# A minibinder against an Erythrobacter DUF3806 domain

The surface this binder covers takes in two helices, one rich in charged side chains and one partly hydrophobic, along with an exposed strand edge and nearby loops. It belongs to a DUF3806 domain-containing protein from Erythrobacter. The 70-residue binder meets it with a helix, a loop and a short strand. All structures and outcomes here come from computation, and none from experiment.

Target sequence: MTFNISPLPEGQIRALRASFASLSSGSDETDFITVEEIQSTYDALLASKEMDEESLVALGVAFGEMICAQGDFEWVKLEDEYGSGPALALVGWDVVCSPIDMIEKRLEDGDAVDLVELCSDTIATIDRVVQAGEAGPRKP

Starting binder: QEVPFWEVFNLARKIWHIKKELRNGGGLSEEEAEEAREELRELEEELEEKEEELGFDFRDVDPIEVRPPQ

Co-folded model of the target and the binder:
Amino acid sequence: MTFNISPLPEGQIRALRASFASLSSGSDETDFITVEEIQSTYDALLASKEMDEESLVALGVAFGEMICAQGDFEWVKLEDEYGSGPALALVGWDVVCSPIDMIEKRLEDGDAVDLVELCSDTIATIDRVVQAGEAGPRKP
Amino acid sequence: QEVPFWEVFNLARKIWHIKKELRNGGGLSEEEAEEAREELRELEEELEEKEEELGFDFRDVDPIEVRPPQ
């Protein structure tokens, strides 16, 4: 499988973070977004059964920030045969997850999910891939 | 013969994108949609075979990209 990872422009990272702040409370203080706010936003979108791309992207980025807080991940631009977009790469390894897709998948399925647990499980899964020797080191 | 994790994850990502295309209606002609459904069926069968070999539950597999070592 061929894919490319490249730096995500700094302005794009800021815009992604601002998307969630706008969605959750209208606050411009992005550093105060809590896990409880992220979970509440997921639960509200699930209950509404209405999902627009802007809300999905904002929630997915916020979930990605949860992953960054718990593991050694960095935002990258992931390009492959299916398109391109923001994703999280494990620092030093050729392993990339797509938090926006993870959220969309579960919202589409109508699943109640504990995002703290999903975050833990995702990190544990990626650790298993690395421990199994299945991921190559990522070149800087 | 052991199936590596990266094959499962790459396959799951392909399946997810095909499902998204079919769900969104993405401008697919009826012919294109039928081709995608046939490909989806083939890929899901392949995933089931790998699940049996690994003892892995594919319901939990997320769209993850892994590049194996050289």
């Amino acid at each position: 499988m061929t894919f490319n990872i490249s730096p995500l422009p700094e302005g794009q990272i800021r815009a992604l973070r601002a998307s969630f702040a706008s969605l959750s409370s209208g606050s411009d203080e992005t550093d105060f977004i809590t896990v409880e706010e992220i979970q509440s936003t997921y639960d509200a979108l699930l209950a509404s059964k209405e999902m627009d791309e802007e809300s999905l992207v904002a929630l997915g980025v916020a979930f990605g920030e949860m992953i960054c807080a718990q593991g050694d991940f960095e935002w990258v631009k992931l390009e492959d045969e299916y398109g391109s977009g923001p994703a999280l790469a494990l620092v030093g390894w050729d392993v990339v997850c797509s938090p926006i897709d993870m959220i969309e998948k579960r919202l589409e399925d109508g699943d109640a999910v504990d995002l703290v647990e999903l975050c833990s499980d995702t990190i544990a899964t990626i650790d298993r891939v690395v421990q199994a020797g299945e991921a190559g080191p990522r070149k800087p | 013969q052991e199936v590596p994790f990266w094959e499962v994850f790459n396959l799951a990502r392909k399946i997810w994108h095909i499902k998204k295309e079919l769900r969104n209606g993405g401008g697919l002609s009826e012919e294109e949609a039928e081709e995608a459904r046939e490909e989806l069926r083939e890929l899901e069968e392949e995933l089931e075979e790998k699940e049996e070999e690994l003892g892995f539950d594919f319901r939990d597999v997320d769209p993850i990209e892994v590049r194996p070592p050289q």

Each mutant is made from the best design so far, the current lead, and is compared with it.

## The binder's loop, strand and tail

What does F to Y at position 56 do? It is predicted to be neutral. In the binder's loop, F56 rests against the target's R128. Tyrosine keeps that packing and adds a hydrogen bond to the arginine, but a bond to such a flexible partner may gain little over bonding to water.

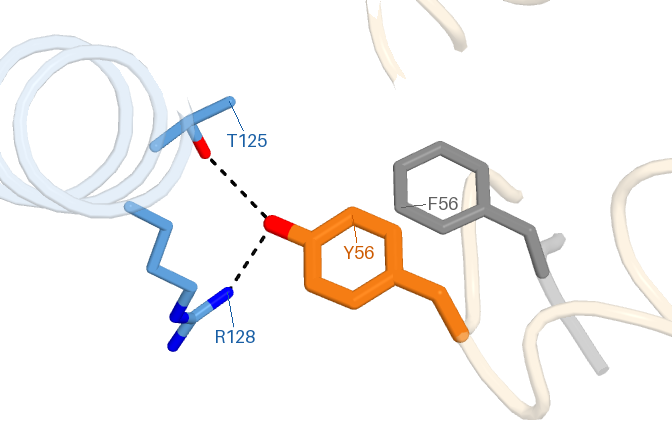
F to Y at position 56 near target T125 and R128, with the old side chain gray, the new one orange and the target's residues blue. Here and below, any dashes link polar atoms that lie close in one sampled model; only those that persist from model to model count as bonds in the text.

Does D to E at position 62 matter? Predicted affinity is about the same. In the same loop, D62 packs on the target's M102 and forms salt bridges with its K105 and R106. The longer glutamate keeps only the R106 bridge. Meanwhile the binder's P63 gains packing on target M102 and a backbone bond to S98, which may compensate.

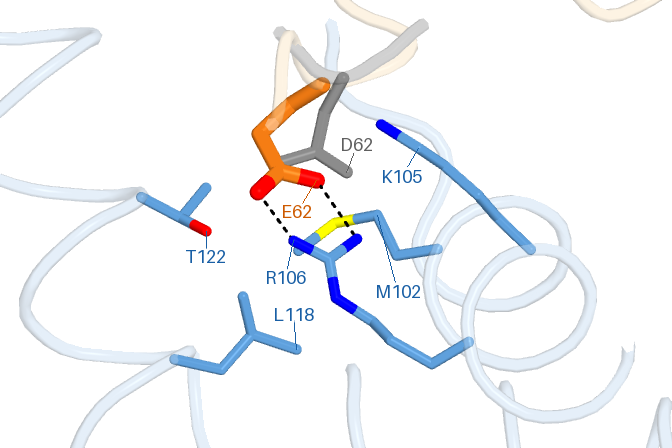
D to E at position 62, with target M102, K105 and R106.

And P to H at position 69? The modelled interface is no better or worse. In the binder's tail, P69 lies along the target's E134, A135 and G136, whereas histidine touches G136 and P137. The chain end seems to tolerate either arrangement.

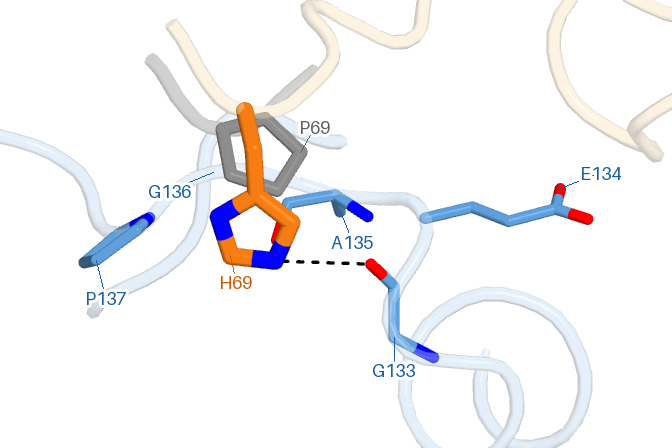
P to H at position 69, with the target loop from G133 to P137.

How does I to V at position 64 fare? It too is predicted to be neutral. I64, in the binder's strand, packs against the target's C97. Valine is a methylene shorter, but this mutant's pose is too uncertain to show what it touches. The starting design remains the current lead.

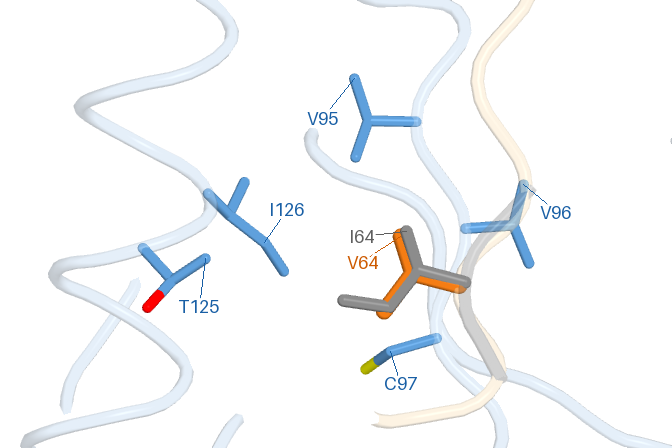
I to V at position 64, with target V95, V96, C97 and I126.

## The binder's first helix

What comes of W to F at position 16? Predicted affinity is higher, and this mutant becomes the current lead. Both rings lie on the target's D101, E104 and K105, charged helix residues whose carbon stems offer a surface for packing. The smaller ring may fit more comfortably, though the unchanged partners do not explain the gain.

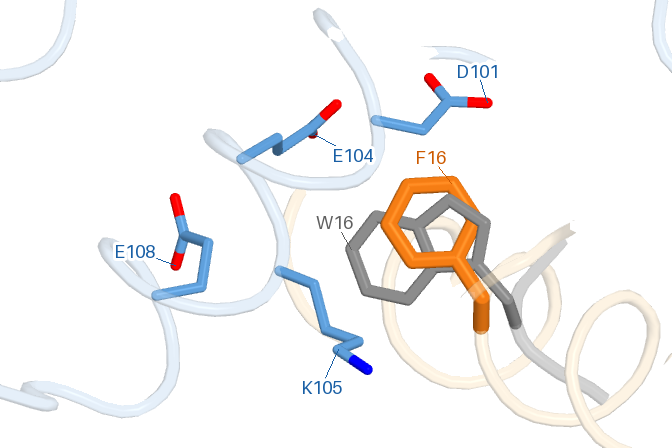
W to F at position 16, with target D101, E104, K105 and E108.

Is K to R at position 14 any different from the current lead? The model finds little to choose between them, and lysine stays. K14 only grazes the target's M1 and Y82, and arginine just brushes Y82. Neither side chain seems to engage enough here to matter.

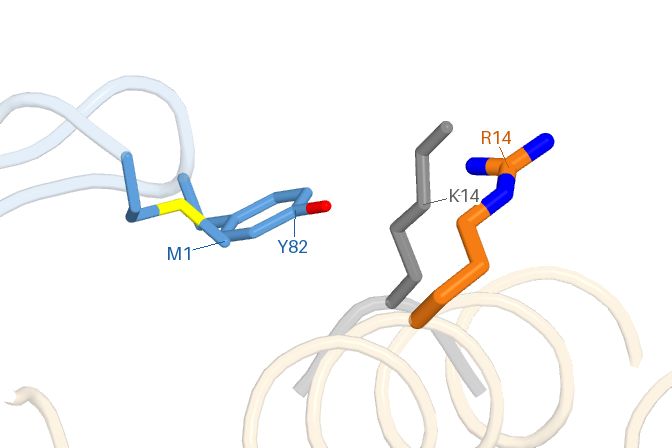
K to R at position 14, with target M1 and Y82.

## In and around the binder's strand

What about R to K at position 67? This mutation is expected neither to help nor to hurt. Just past the strand, R67 packs on the target's F3 and D94, hydrogen-bonds to the backbone of F3 and pairs its own backbone with D94 and G136. Lysine keeps all this and loses the salt bridge to D94, suggesting that the bridge contributes little.

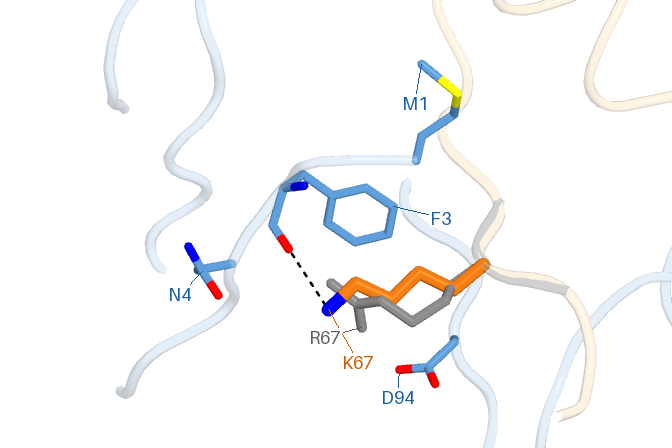
R to K at position 67, with target F3 and D94.

Where does P to N at position 63 take the design? The modelled interface improves, and the mutation is carried forward. At the end of the loop, proline only skims the target from V96 to M102. Asparagine packs on the target's D101 and M102 and makes a backbone hydrogen bond with S98. Unlike proline, it has a backbone NH and more freedom to turn, which may help seat the strand. The binder's I64 now reaches target I126, although its D60 loses salt bridges to target K105 and R106.

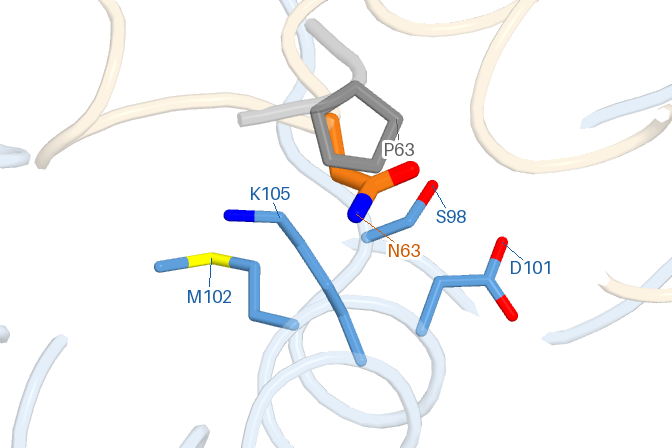
P to N at position 63, with target S98, D101, M102 and K105.

What happens with E to Y at position 65? Predicted affinity is lower, so glutamate stays. E65 packs on the target's F3 and pairs its backbone with V96, but sits near the like-charged D80. Tyrosine removes that repulsion, hydrogen-bonds to D80 and adds packing on L78 and V96. Yet the binder's R13 loses its salt bridge to target D101, and its V66 leaves target V95. The ring may gain its contacts at its neighbours' expense.

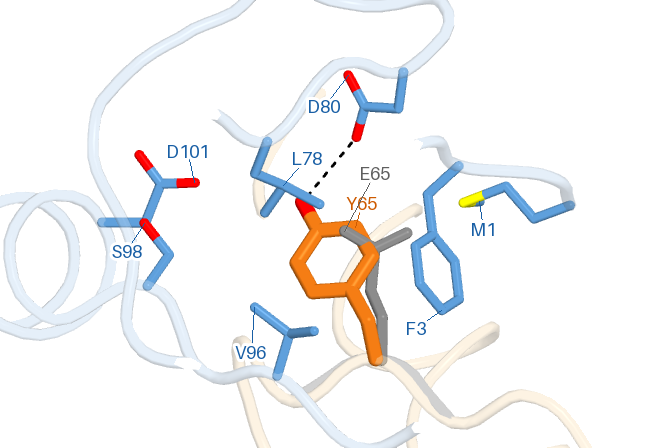
E to Y at position 65, with target F3, L78, D80 and V96.

## The helix face against the target's helices

Does F to L at position 5 change anything? It is predicted to be neutral, and is not kept. Near the start of the helix, F5 packs on the target's R128, V129, A132 and E134, with a backbone hydrogen bond to E134. Leucine retains everything except A132, so a sizeable aliphatic group appears able to replace the ring.

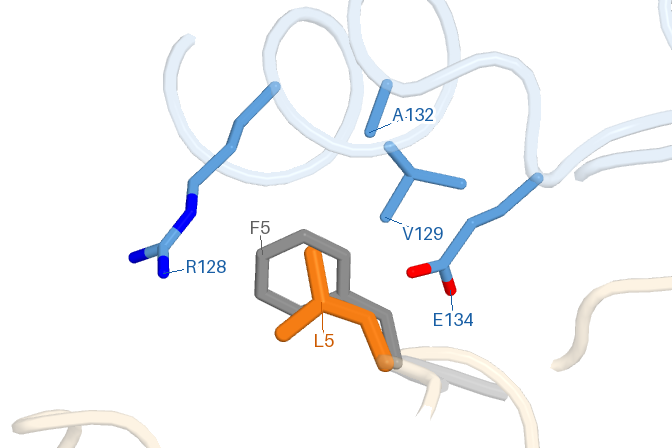
F to L at position 5, with target R128, V129, A132 and E134.

How about F to H at position 16? The modelled interface deteriorates. Where phenylalanine spans the target's D101, E104 and K105, histidine reaches only K105, and the binder's K20 also stops packing on target E104. A smaller, more polar ring probably covers these stems poorly.

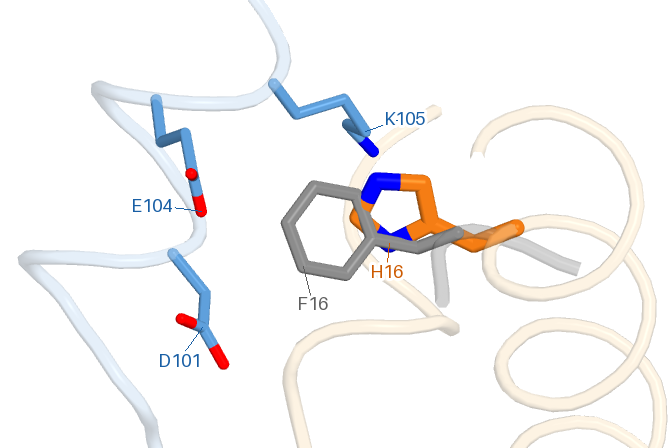
F to H at position 16, with target D101, E104 and K105.

And F to Y at position 16? This is expected to hurt, so phenylalanine stays. Tyrosine still packs on the target's D101 and K105, but trades packing on E104 for a hydrogen bond, and the binder's K20 again loses its packing there. The new bond apparently does not repay the lost nonpolar contact.

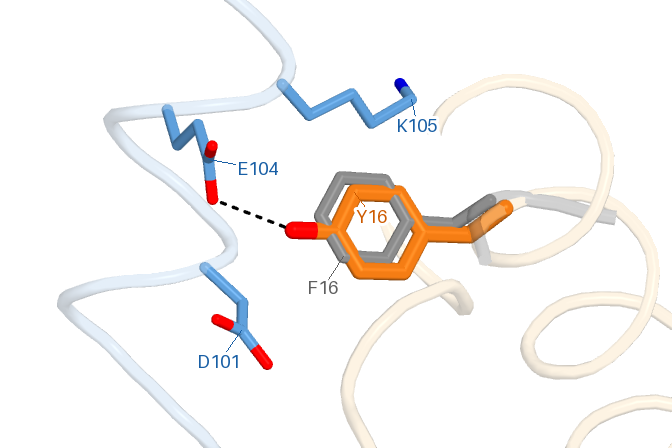
F to Y at position 16, with target D101, E104 and K105.

## The strand and the loop before it

What does E to K at position 65 bring? Predicted affinity is much lower, and the current lead stands. Lysine keeps the packing on target F3 and the backbone pairing with V96, and replaces the repulsion from D80 with salt bridges to D80 and E81. The binder's N10 loses touch with target M1, but that hardly explains so large a drop. Both replacements for E65 look attractive locally, yet both fare worse in the model.

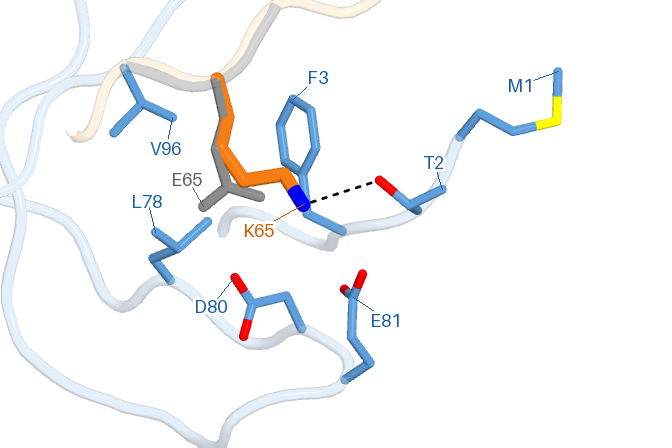
E to K at position 65, with target F3, D80, E81 and V96.

What follows from F to N at position 56? The mutation is predicted to be beneficial, and joins the current lead. F56 packs on the target's T125 and R128, while asparagine has no lasting contact with the target. The contacts offer no clear reason. Perhaps a small polar residue lets the loop settle in a way that neither phenylalanine nor tyrosine allows.

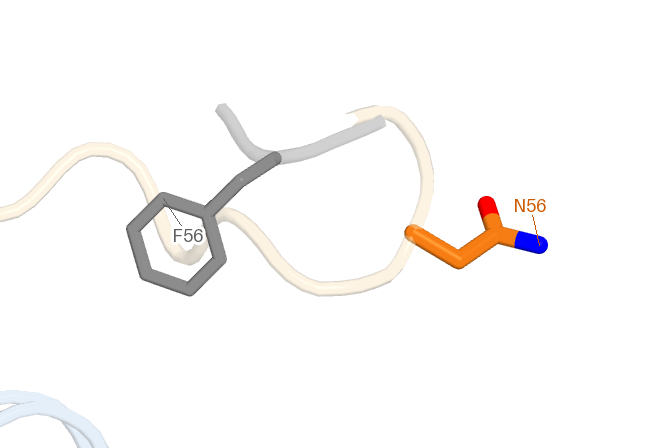
F to N at position 56, with the old binder laid onto the new pose and no target residue close enough to be drawn.

## Along the binder's helix

How does F to M at position 16 turn out? The modelled interface deteriorates sharply, and phenylalanine is retained. Methionine touches only the target's D101, giving up E104 and K105, and the binder's V61 loses target D121 and T122. Hydrophobicity alone seems insufficient. Taken together, the variants suggest that this site prefers a flat, nonpolar ring of moderate size.

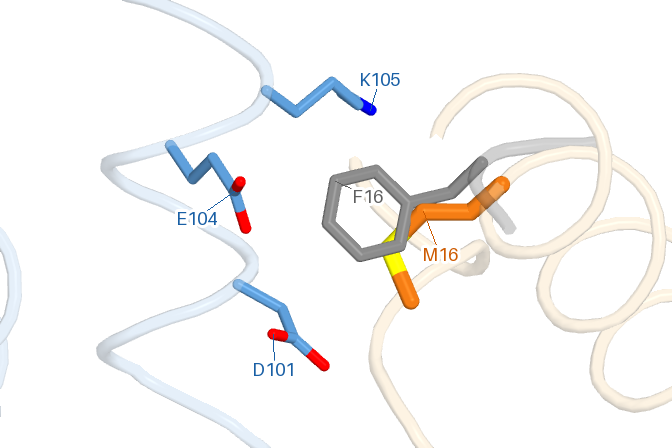
F to M at position 16, with target D101, E104 and K105.

What is the effect of F to H at position 9? It is predicted to be strongly deleterious, and is dropped. F9 packs on T125 and V129 of the target's partly hydrophobic helix. Histidine keeps T125 but loses V129, and the binder's F5 slips off target E134. A polar ring probably pays to shed water here while leaving the valine poorly covered.

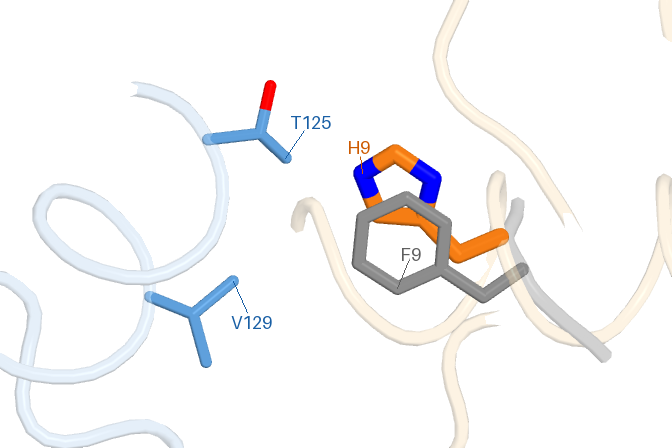
F to H at position 9, with target T125 and V129.

What does K to R at position 14 do in the current lead? Predicted affinity is higher, and the mutation is kept. Lysine only brushes the target's Y82, but arginine now packs against it, as a flat guanidinium group can against an aromatic ring. The same mutation was neutral before N63 and N56 entered the binder, so its value may depend on a pose that brings Y82 within reach.

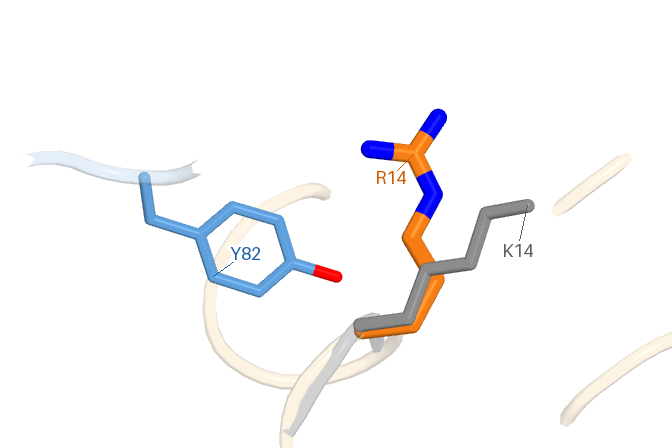
K to R at position 14, with target Y82.

What of F to A at position 5? It is expected to hurt, so phenylalanine stays. Alanine keeps the backbone bond to the target's E134 but loses the packing on R128, V129 and E134, and the binder's W6 also lets go of E134. Since leucine is tolerated, the position seems to need hydrophobic bulk more than aromaticity.

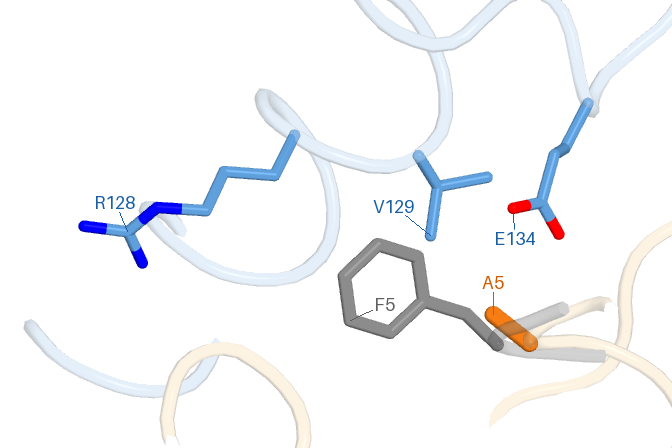
F to A at position 5, with target R128, V129 and E134.

## The whole interface

The best design carries K to R at position 14, W to F at position 16, F to N at position 56 and P to N at position 63. Its predicted affinity is much higher than that of the starting binder, and its interface is modelled with confidence.

Final binder: QEVPFWEVFNLARRIFHIKKELRNGGGLSEEEAEEAREELRELEEELEEKEEELGNDFRDVDNIEVRPPQ

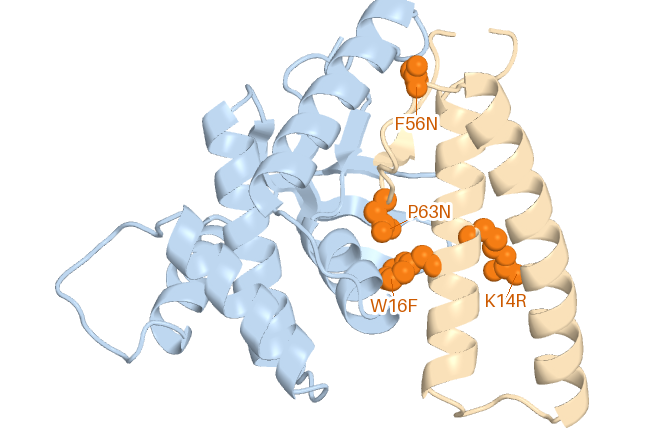
The final complex, with the target pale blue, the binder pale orange and the side chains that differ from the start as orange spheres.

What does this target want from a binder? The predictions favor nonpolar side chains along the binder's helix: phenylalanine or leucine at position 5 and phenylalanine at 9 over the target's V129, and phenylalanine at 16 across the stems of its D101, E104 and K105. In the final setting they also favor arginine at 14 against target Y82. The binder's R13, K20 and R23 form salt bridges with the target's acidic residues, though their worth is untested.

In the loop, the predictions favor asparagine at 56 and 63, with either acidic residue tolerated at 62. The strand and the residue after it pair with the target's backbone through positions 65 and 67. Glutamate is preferred at 65 despite the target's nearby D80, while arginine or lysine serves at 67.

The changes to avoid, by these predictions, are alanine at 5, histidine at 9, histidine, tyrosine or methionine at 16, and tyrosine or lysine at 65. On this surface, an added hydrogen bond or salt bridge does not by itself make a better modelled interface.